Client: Which surface of the target does this nanobody cover?

Consultant: Mostly a face of beta strands, with hydrophobic side chains bordered by polar loops. The target is a 4'-phosphopantetheinyl transferase domain-containing protein from Cyanobacteriota. The structures are models, and the binding effects are predicted from them rather than measured.

Client: Here is the target: MTDKSWKFYNPTSDRTLTLVEVDSLPAIDEERYFTLAERNSFERGERRLQHLGGRLAAKQSILSYMPELSHQDVEIRRLPCGAPAVAFSPRGQITAADVGFGEWLLSISHTSRYAAAWAIGKHN

And the starting nanobody: QVQLQESGGGLVQAGGSLRLSCAASGRNVRLLAVAWFRQTPGKEREFVAAIILSDGRTLYADSVKGRLTISRGNAKNTVSLQMNVLKPDDTAVYYCAAGLIPGDDIGEYWGQGTQVTVSS

This is the structural model for those sequences.
Amino acid sequence: MTDKSWKFYNPTSDRTLTLVEVDSLPAIDEERYFTLAERNSFERGERRLQHLGGRLAAKQSILSYMPELSHQDVEIRRLPCGAPAVAFSPRGQITAADVGFGEWLLSISHTSRYAAAWAIGKHN
Amino acid sequence: QVQLQESGGGLVQAGGSLRLSCAASGRNVRLLAVAWFRQTPGKEREFVAAIILSDGRTLYADSVKGRLTISRGNAKNTVSLQMNVLKPDDTAVYYCAAGLIPGDDIGEYWGQGTQVTVSS
């Protein structure tokens, strides 16, 4: 059974933007949708669900270009400057290279209702 | 209410320059990120360049690197694409896409496109 406990939307067919409903996140299976490194990095407190949602939105946008990958293949990290960045599993690295993706730019933002991410991949 | 408009397209000789602009309008609009894409008839839409407005990070397609420059425009909520040493292969409709915050929401918007034609 592939029960999805959370909700997302792609407003356009290009799928560069993903919106995740923050209110759908409290029941999310974090072990399924986040890497161990991501789970160890989650902030505590008032903004936790927004931060989970932002990373999940970024993962969804990236996975839309490489649907054979899973959420465990795409890890969202934070650069020292605070900007989000993507790291791929070994399988994810091979897949991204095969479809021709190199560098990615990510932007993550939040409203009271949505966590949102833009993901833009450069084709080599 | 929110609109995204490209401008600056036109006809230019090979080796020439054009400056495209992408402007967001609407109440309480703030640009988060802008990407330019281009499309020729019969081909898939191609990524050209992107900028993240909060920190200025940029990304360019290999086919345009060193010839095109994406930057923040002079006017509020604008982004420019400076296009130098244009080639006939750069002929396409150029679209901007933007992540915006209108009021309390976040959205992705696309312009209608602006034609760039480079004659040999």

Numbering runs sequentially along each chain, without an antibody scheme. The binder's Thr58, in CDR2, only grazes target Leu105. Does the Thr58 to Leu mutant show enhanced predicted affinity over the start?

Consultant: No, comparable. Leucine makes the same glancing contact, so its extra hydrophobicity probably goes unused. Threonine stays.

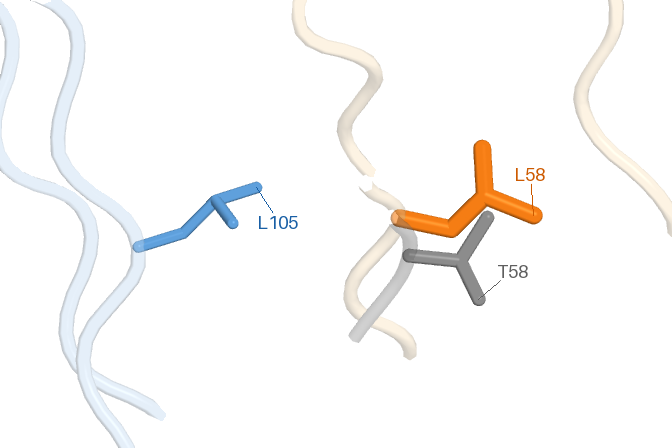
Thr58 to Leu beside target Leu105, with the old side chain gray, the new one orange and the target blue. In every panel, a dashed line is a polar contact in that particular model; the text goes by what most predictions agree on, which may be fewer bonds.

Client: In CDR3, Glu108 hydrogen-bonds to target Thr12 and Thr16, rests against Leu17 and Trp118, and sits near the like-charged Asp14. Is Glu108 to Arg a predicted improvement?

Consultant: No, it's on par, and isn't kept. Arginine forms a salt bridge with target Asp14, bonds to Thr16 and touches Thr12 and Trp118. Matching the charge apparently isn't enough.

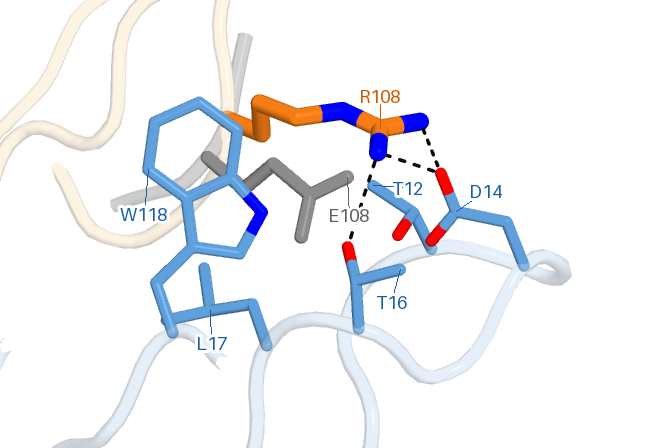
Glu108 to Arg, with target Thr12, Asp14, Thr16 and Trp118.

Client: What's Glu108 to Tyr, among those same neighbours, likely to do to binding?

Consultant: Likely enhance it, so this becomes the running best. Tyrosine lies against target Thr12, Asp14, Leu17 and Trp118, and hydrogen-bonds to Asp14. Binder Asp104 also gains bonds to target Ser112, and binder Ile106 reaches Leu17. A neutral ring plausibly removes the repulsion while covering hydrophobic surface.

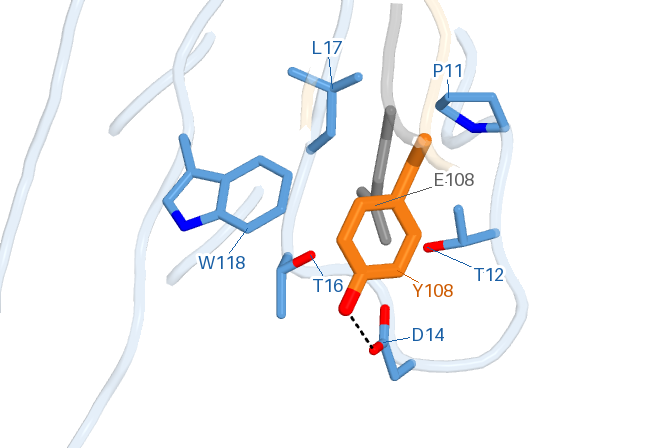
Glu108 to Tyr, with target Thr12, Asp14, Leu17 and Trp118.

Client: Ile52, in CDR2, contacts target Leu105 and Ser107. Does Ile52 to Pro enhance the computed affinity over the running best?

Consultant: No, it's diminished. There is no reliable placement of the binder to read contacts from, though proline may distort the backbone entering CDR2.

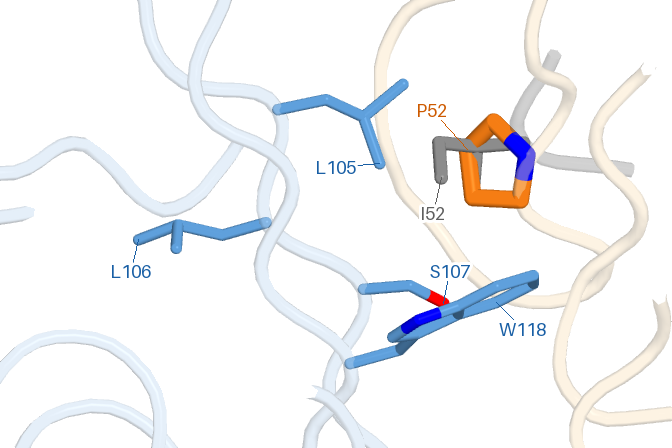
Ile52 to Pro, with target Leu105, Leu106, Ser107 and Trp118.

Client: Binder Tyr108 covers target Thr12, Asp14, Leu17 and Trp118. Is Tyr108 to Ser an improvement?

Consultant: No, it's a predicted step backward. The binding geometry is uncertain, but serine is presumably too small to replace the ring, despite keeping a hydroxyl.

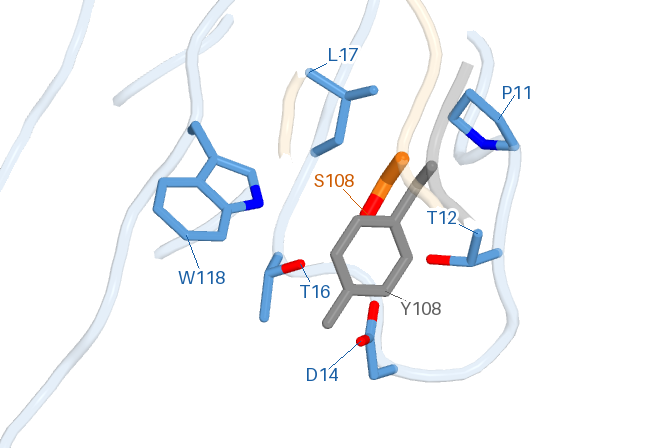
Tyr108 to Ser, with target Thr12, Asp14, Leu17 and Trp118.

Client: Leu59, in CDR2, sits against target Glu103, Leu105 and Lys122. What's Leu59 to Pro likely to do to binding?

Consultant: Likely diminish it greatly. The model settles on no trustworthy arrangement. Proline lacks both leucine's reach and a backbone NH, so it may cost packing and disturb the strand.

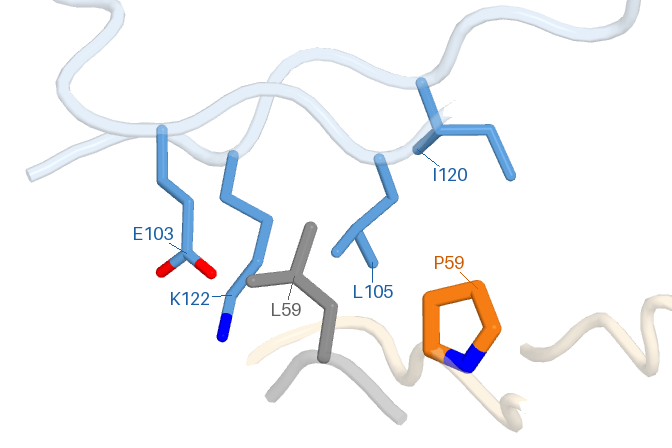
Leu59 to Pro, with target Glu103, Leu105, Ile120 and Lys122.

Client: Ala33, in CDR1, touches target Trp118. Does the Ala33 to Leu mutant show enhanced predicted affinity?

Consultant: Yes, enhanced, and the swap carries forward. Leucine spans target Trp118 and Ile120, probably filling hydrophobic space that alanine leaves open. Binder Tyr108 gains contact with target Thr16, although its hydrogen bond to Asp14 goes, as do those from binder Asp104 to Ser112.

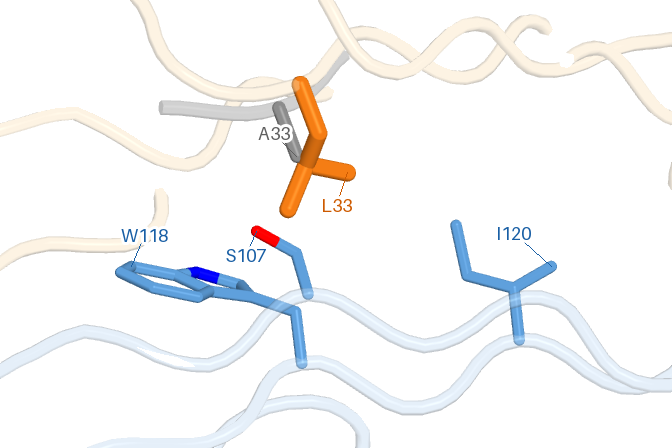
Ala33 to Leu, with target Ser107, Trp118 and Ile120.

Client: Back to binder Ile52, against target Leu105 and Ser107. Is Ile52 to Val an improvement over the running best?

Consultant: Yes, a predicted improvement, and it is kept. Valine holds both contacts, and binder Leu33 now reaches target Ser107. Trimming one carbon while keeping the branched shape may let the neighbours settle closer.

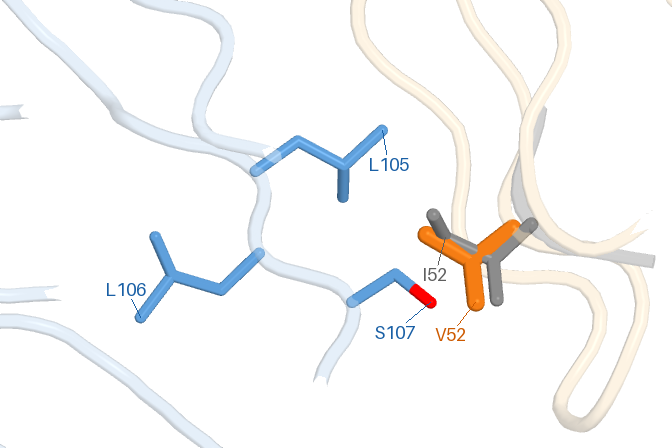
Ile52 to Val, with target Leu105, Leu106 and Ser107.

Client: Binder Tyr108 now meets target Thr12, Thr16, Leu17 and Trp118. What's Tyr108 to Gln likely to do to binding?

Consultant: Likely diminish it. Glutamine hydrogen-bonds to target Asp14, Thr16 and Trp118, but leaves Leu17, and binder Gly107 loses its backbone bond to Trp118. The added polar contacts seem a poor trade for the ring.

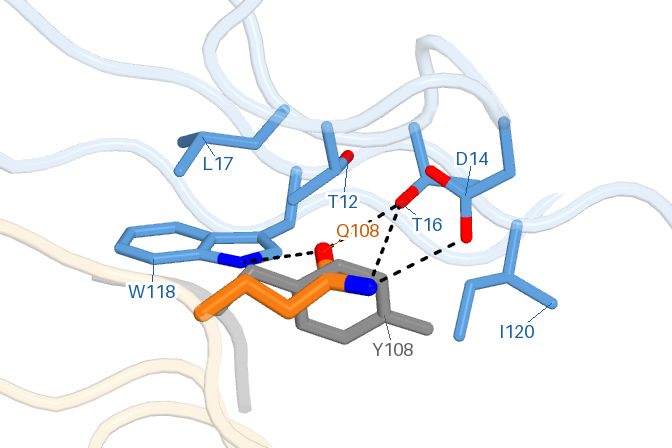
Tyr108 to Gln, with target Asp14, Thr16, Leu17 and Trp118.

Client: Binder Leu33 currently touches target Ser107 and Ile120. Does Leu33 to Phe enhance the modelled affinity?

Consultant: No, it's comparable, so leucine stays. Phenylalanine meets target Trp118 and Ile120, and binder Leu59 also reaches Ile120, but binder Gly107 loses its bond to Trp118. The gains and the loss may cancel.

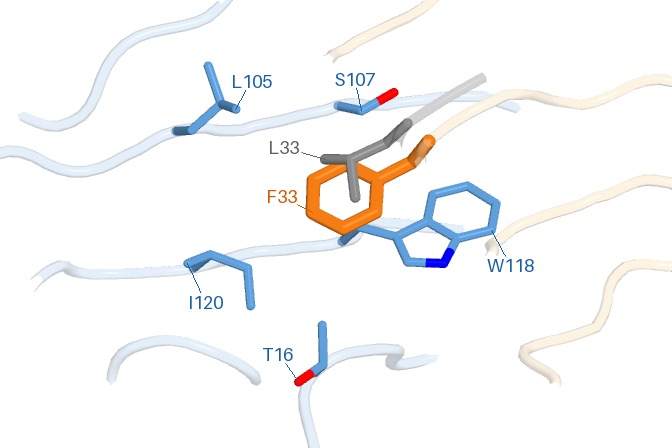
Leu33 to Phe, with target Ser107, Trp118 and Ile120.

Client: Asp55, in CDR2, just brushes target Ala83. Is Asp55 to Asn an improvement?

Consultant: Yes, a predicted improvement, and the new running best. Asparagine is just as peripheral, while binder Arg57 loses its contact with target Leu105 and its bond to the Leu106 backbone. Removing a negative charge might help, but the contacts don't explain the gain.

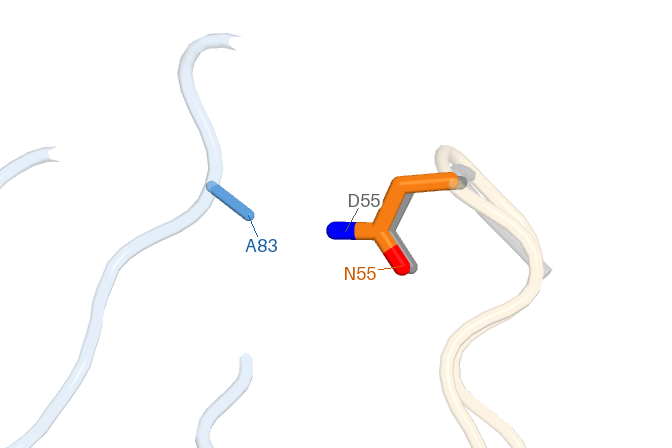
Asp55 to Asn, with target Ala83.

Client: Gly99, in CDR3, has only slight contact with target Trp118. What's Gly99 to Asn likely to do to binding?

Consultant: Likely diminish it sharply. Asparagine presses on target Trp118, as Leu33 now does, but binder Leu32, Leu33 and Ile106 lose target Trp118, Ile120 and Leu17, respectively. The added side chain may wedge the surfaces apart.

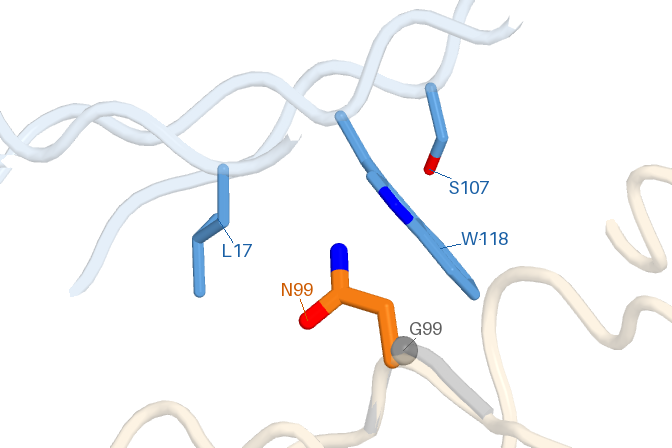
Gly99 to Asn, with target Leu17, Ser107 and Trp118.

Client: With Asn55 in place, binder Leu33 still touches target Ser107 and Ile120. Does Leu33 to Phe enhance predicted affinity in this background?

Consultant: No, comparable again, and leucine remains. The ring reaches target Leu105, Ser107, Trp118 and Ile120, which suggests that bulk beyond leucine is tolerated but adds little.

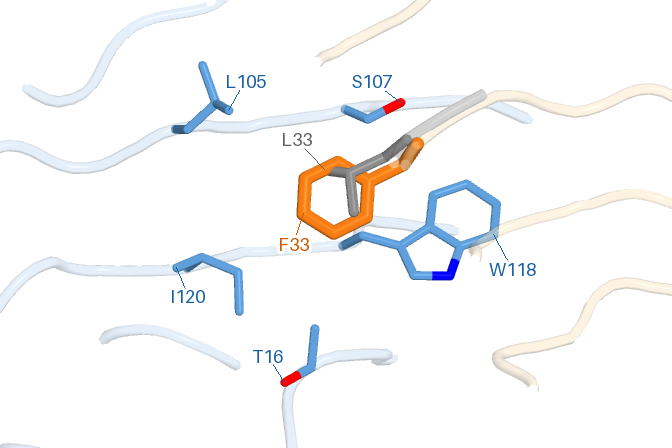
Leu33 to Phe, with target Leu105, Ser107, Trp118 and Ile120.

Client: Here binder Tyr108 rests on target Thr16, Leu17 and Trp118. Is Tyr108 to Gln an improvement over this running best?

Consultant: No, it's predicted to be a large step backward. Glutamine touches target Thr12 and bonds to Thr16 and Trp118, but again gives up Leu17 and costs binder Gly107 its backbone bond. The ring may help position the loop as well as cover the surface.

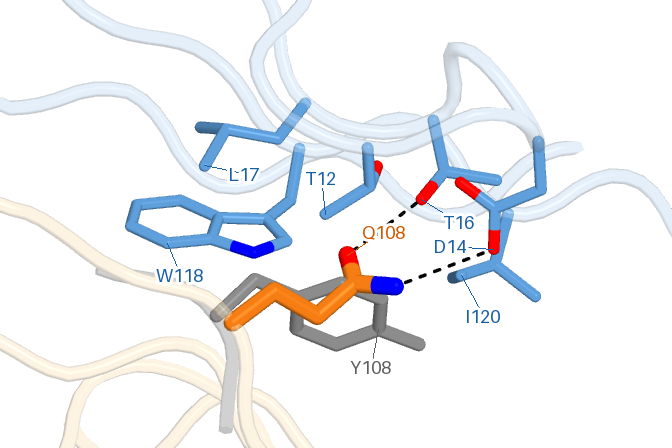
Tyr108 to Gln, with target Thr12, Thr16, Leu17 and Trp118.

Client: Binder Gly99 still skims target Trp118. What's Gly99 to Ala likely to do to binding?

Consultant: Likely diminish it greatly. The methyl group meets Trp118, while binder Ile106 loses target Leu17 and Leu19, and binder Gly107 loses its bond to Trp118. Even one added carbon seems too much.

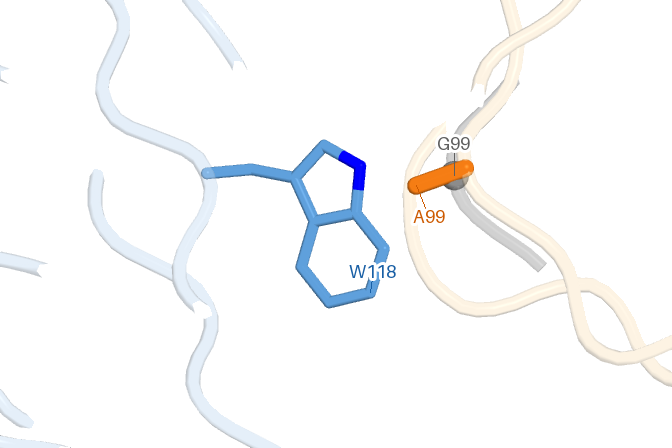
Gly99 to Ala, with target Trp118.

Client: At that same glycine by target Trp118, does Gly99 to Pro enhance the computed affinity?

Consultant: No, it's much diminished. Proline contacts Trp118 and binder Asp104 regains a bond to target Ser112, but binder Leu33 loses target Ile120, and binder Ile106 loses Leu17 and Ala116. The rigid ring probably reshapes CDR3.

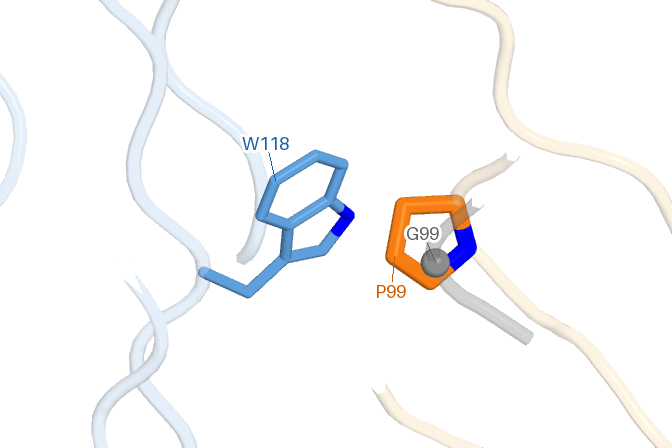
Gly99 to Pro, with target Trp118.

Client: And is Gly99 to Leu, beside the same tryptophan, an improvement?

Consultant: No, it's a large predicted step backward. Leucine reaches target Leu17 and Trp118, yet binder Leu32, Leu33 and Ile106 lose the same contacts as with asparagine. Every replacement here separates Ile106 from target Leu17, suggesting that the loop needs glycine's small size or backbone freedom.

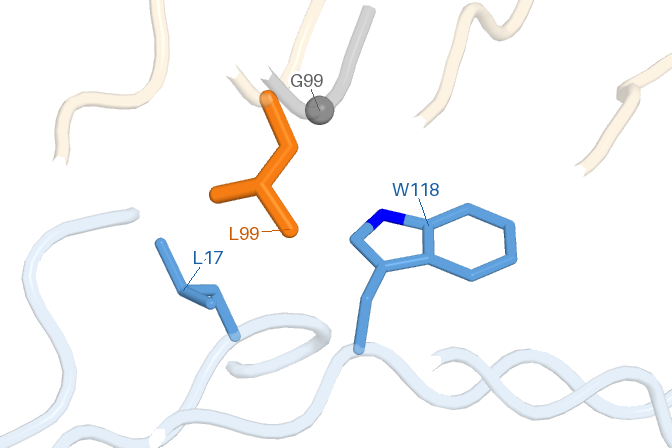
Gly99 to Leu, with target Leu17 and Trp118.

Client: Which design comes out best overall?

Consultant: The one carrying Ala33 to Leu, Ile52 to Val, Asp55 to Asn and Glu108 to Tyr. Its predicted binding is far better than the start's, and its interface is modelled with confidence.

Its sequence is: QVQLQESGGGLVQAGGSLRLSCAASGRNVRLLLVAWFRQTPGKEREFVAAIVLSNGRTLYADSVKGRLTISRGNAKNTVSLQMNVLKPDDTAVYYCAAGLIPGDDIGYYWGQGTQVTVSS

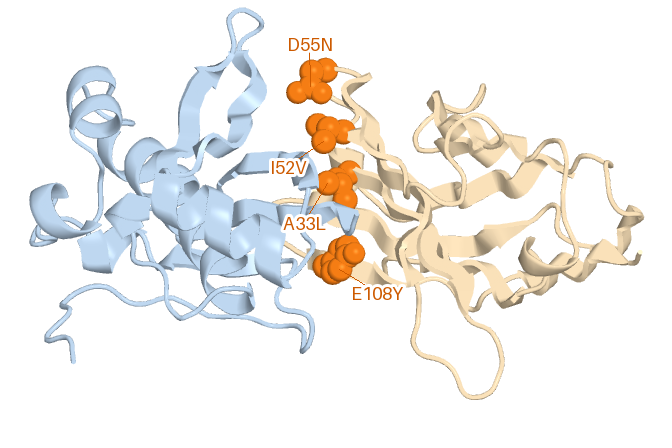
The final complex, with the target pale blue, the binder pale orange and the side chains that differ from the start as orange spheres.

Client: So what does this target want from a binder?

Consultant: The predictions favor close hydrophobic packing around target Trp118. Binder Leu32, Ile106 and Tyr108 surround it, the latter two also covering target Leu17, and the binder's Gly107 backbone hydrogen-bonds to it. At binder position 108, the aromatic ring does better than the charged or smaller polar side chains tried.

They also favor leucine or phenylalanine at 33 against target Ile120, and compact Val52 with Leu59 over target Leu105. From the framework, Phe47 adds to the cover of Ile120 and Asp62 pairs with target Lys122, though no swap tests either. At the rim, asparagine is preferred to aspartate at 55, while leucine at 58 adds nothing.

The changes to avoid, by these predictions, are proline at 52 or 59, trading the ring at 108 for hydrogen bonds, and replacing Gly99, where each new side chain gains contact at its neighbours' expense.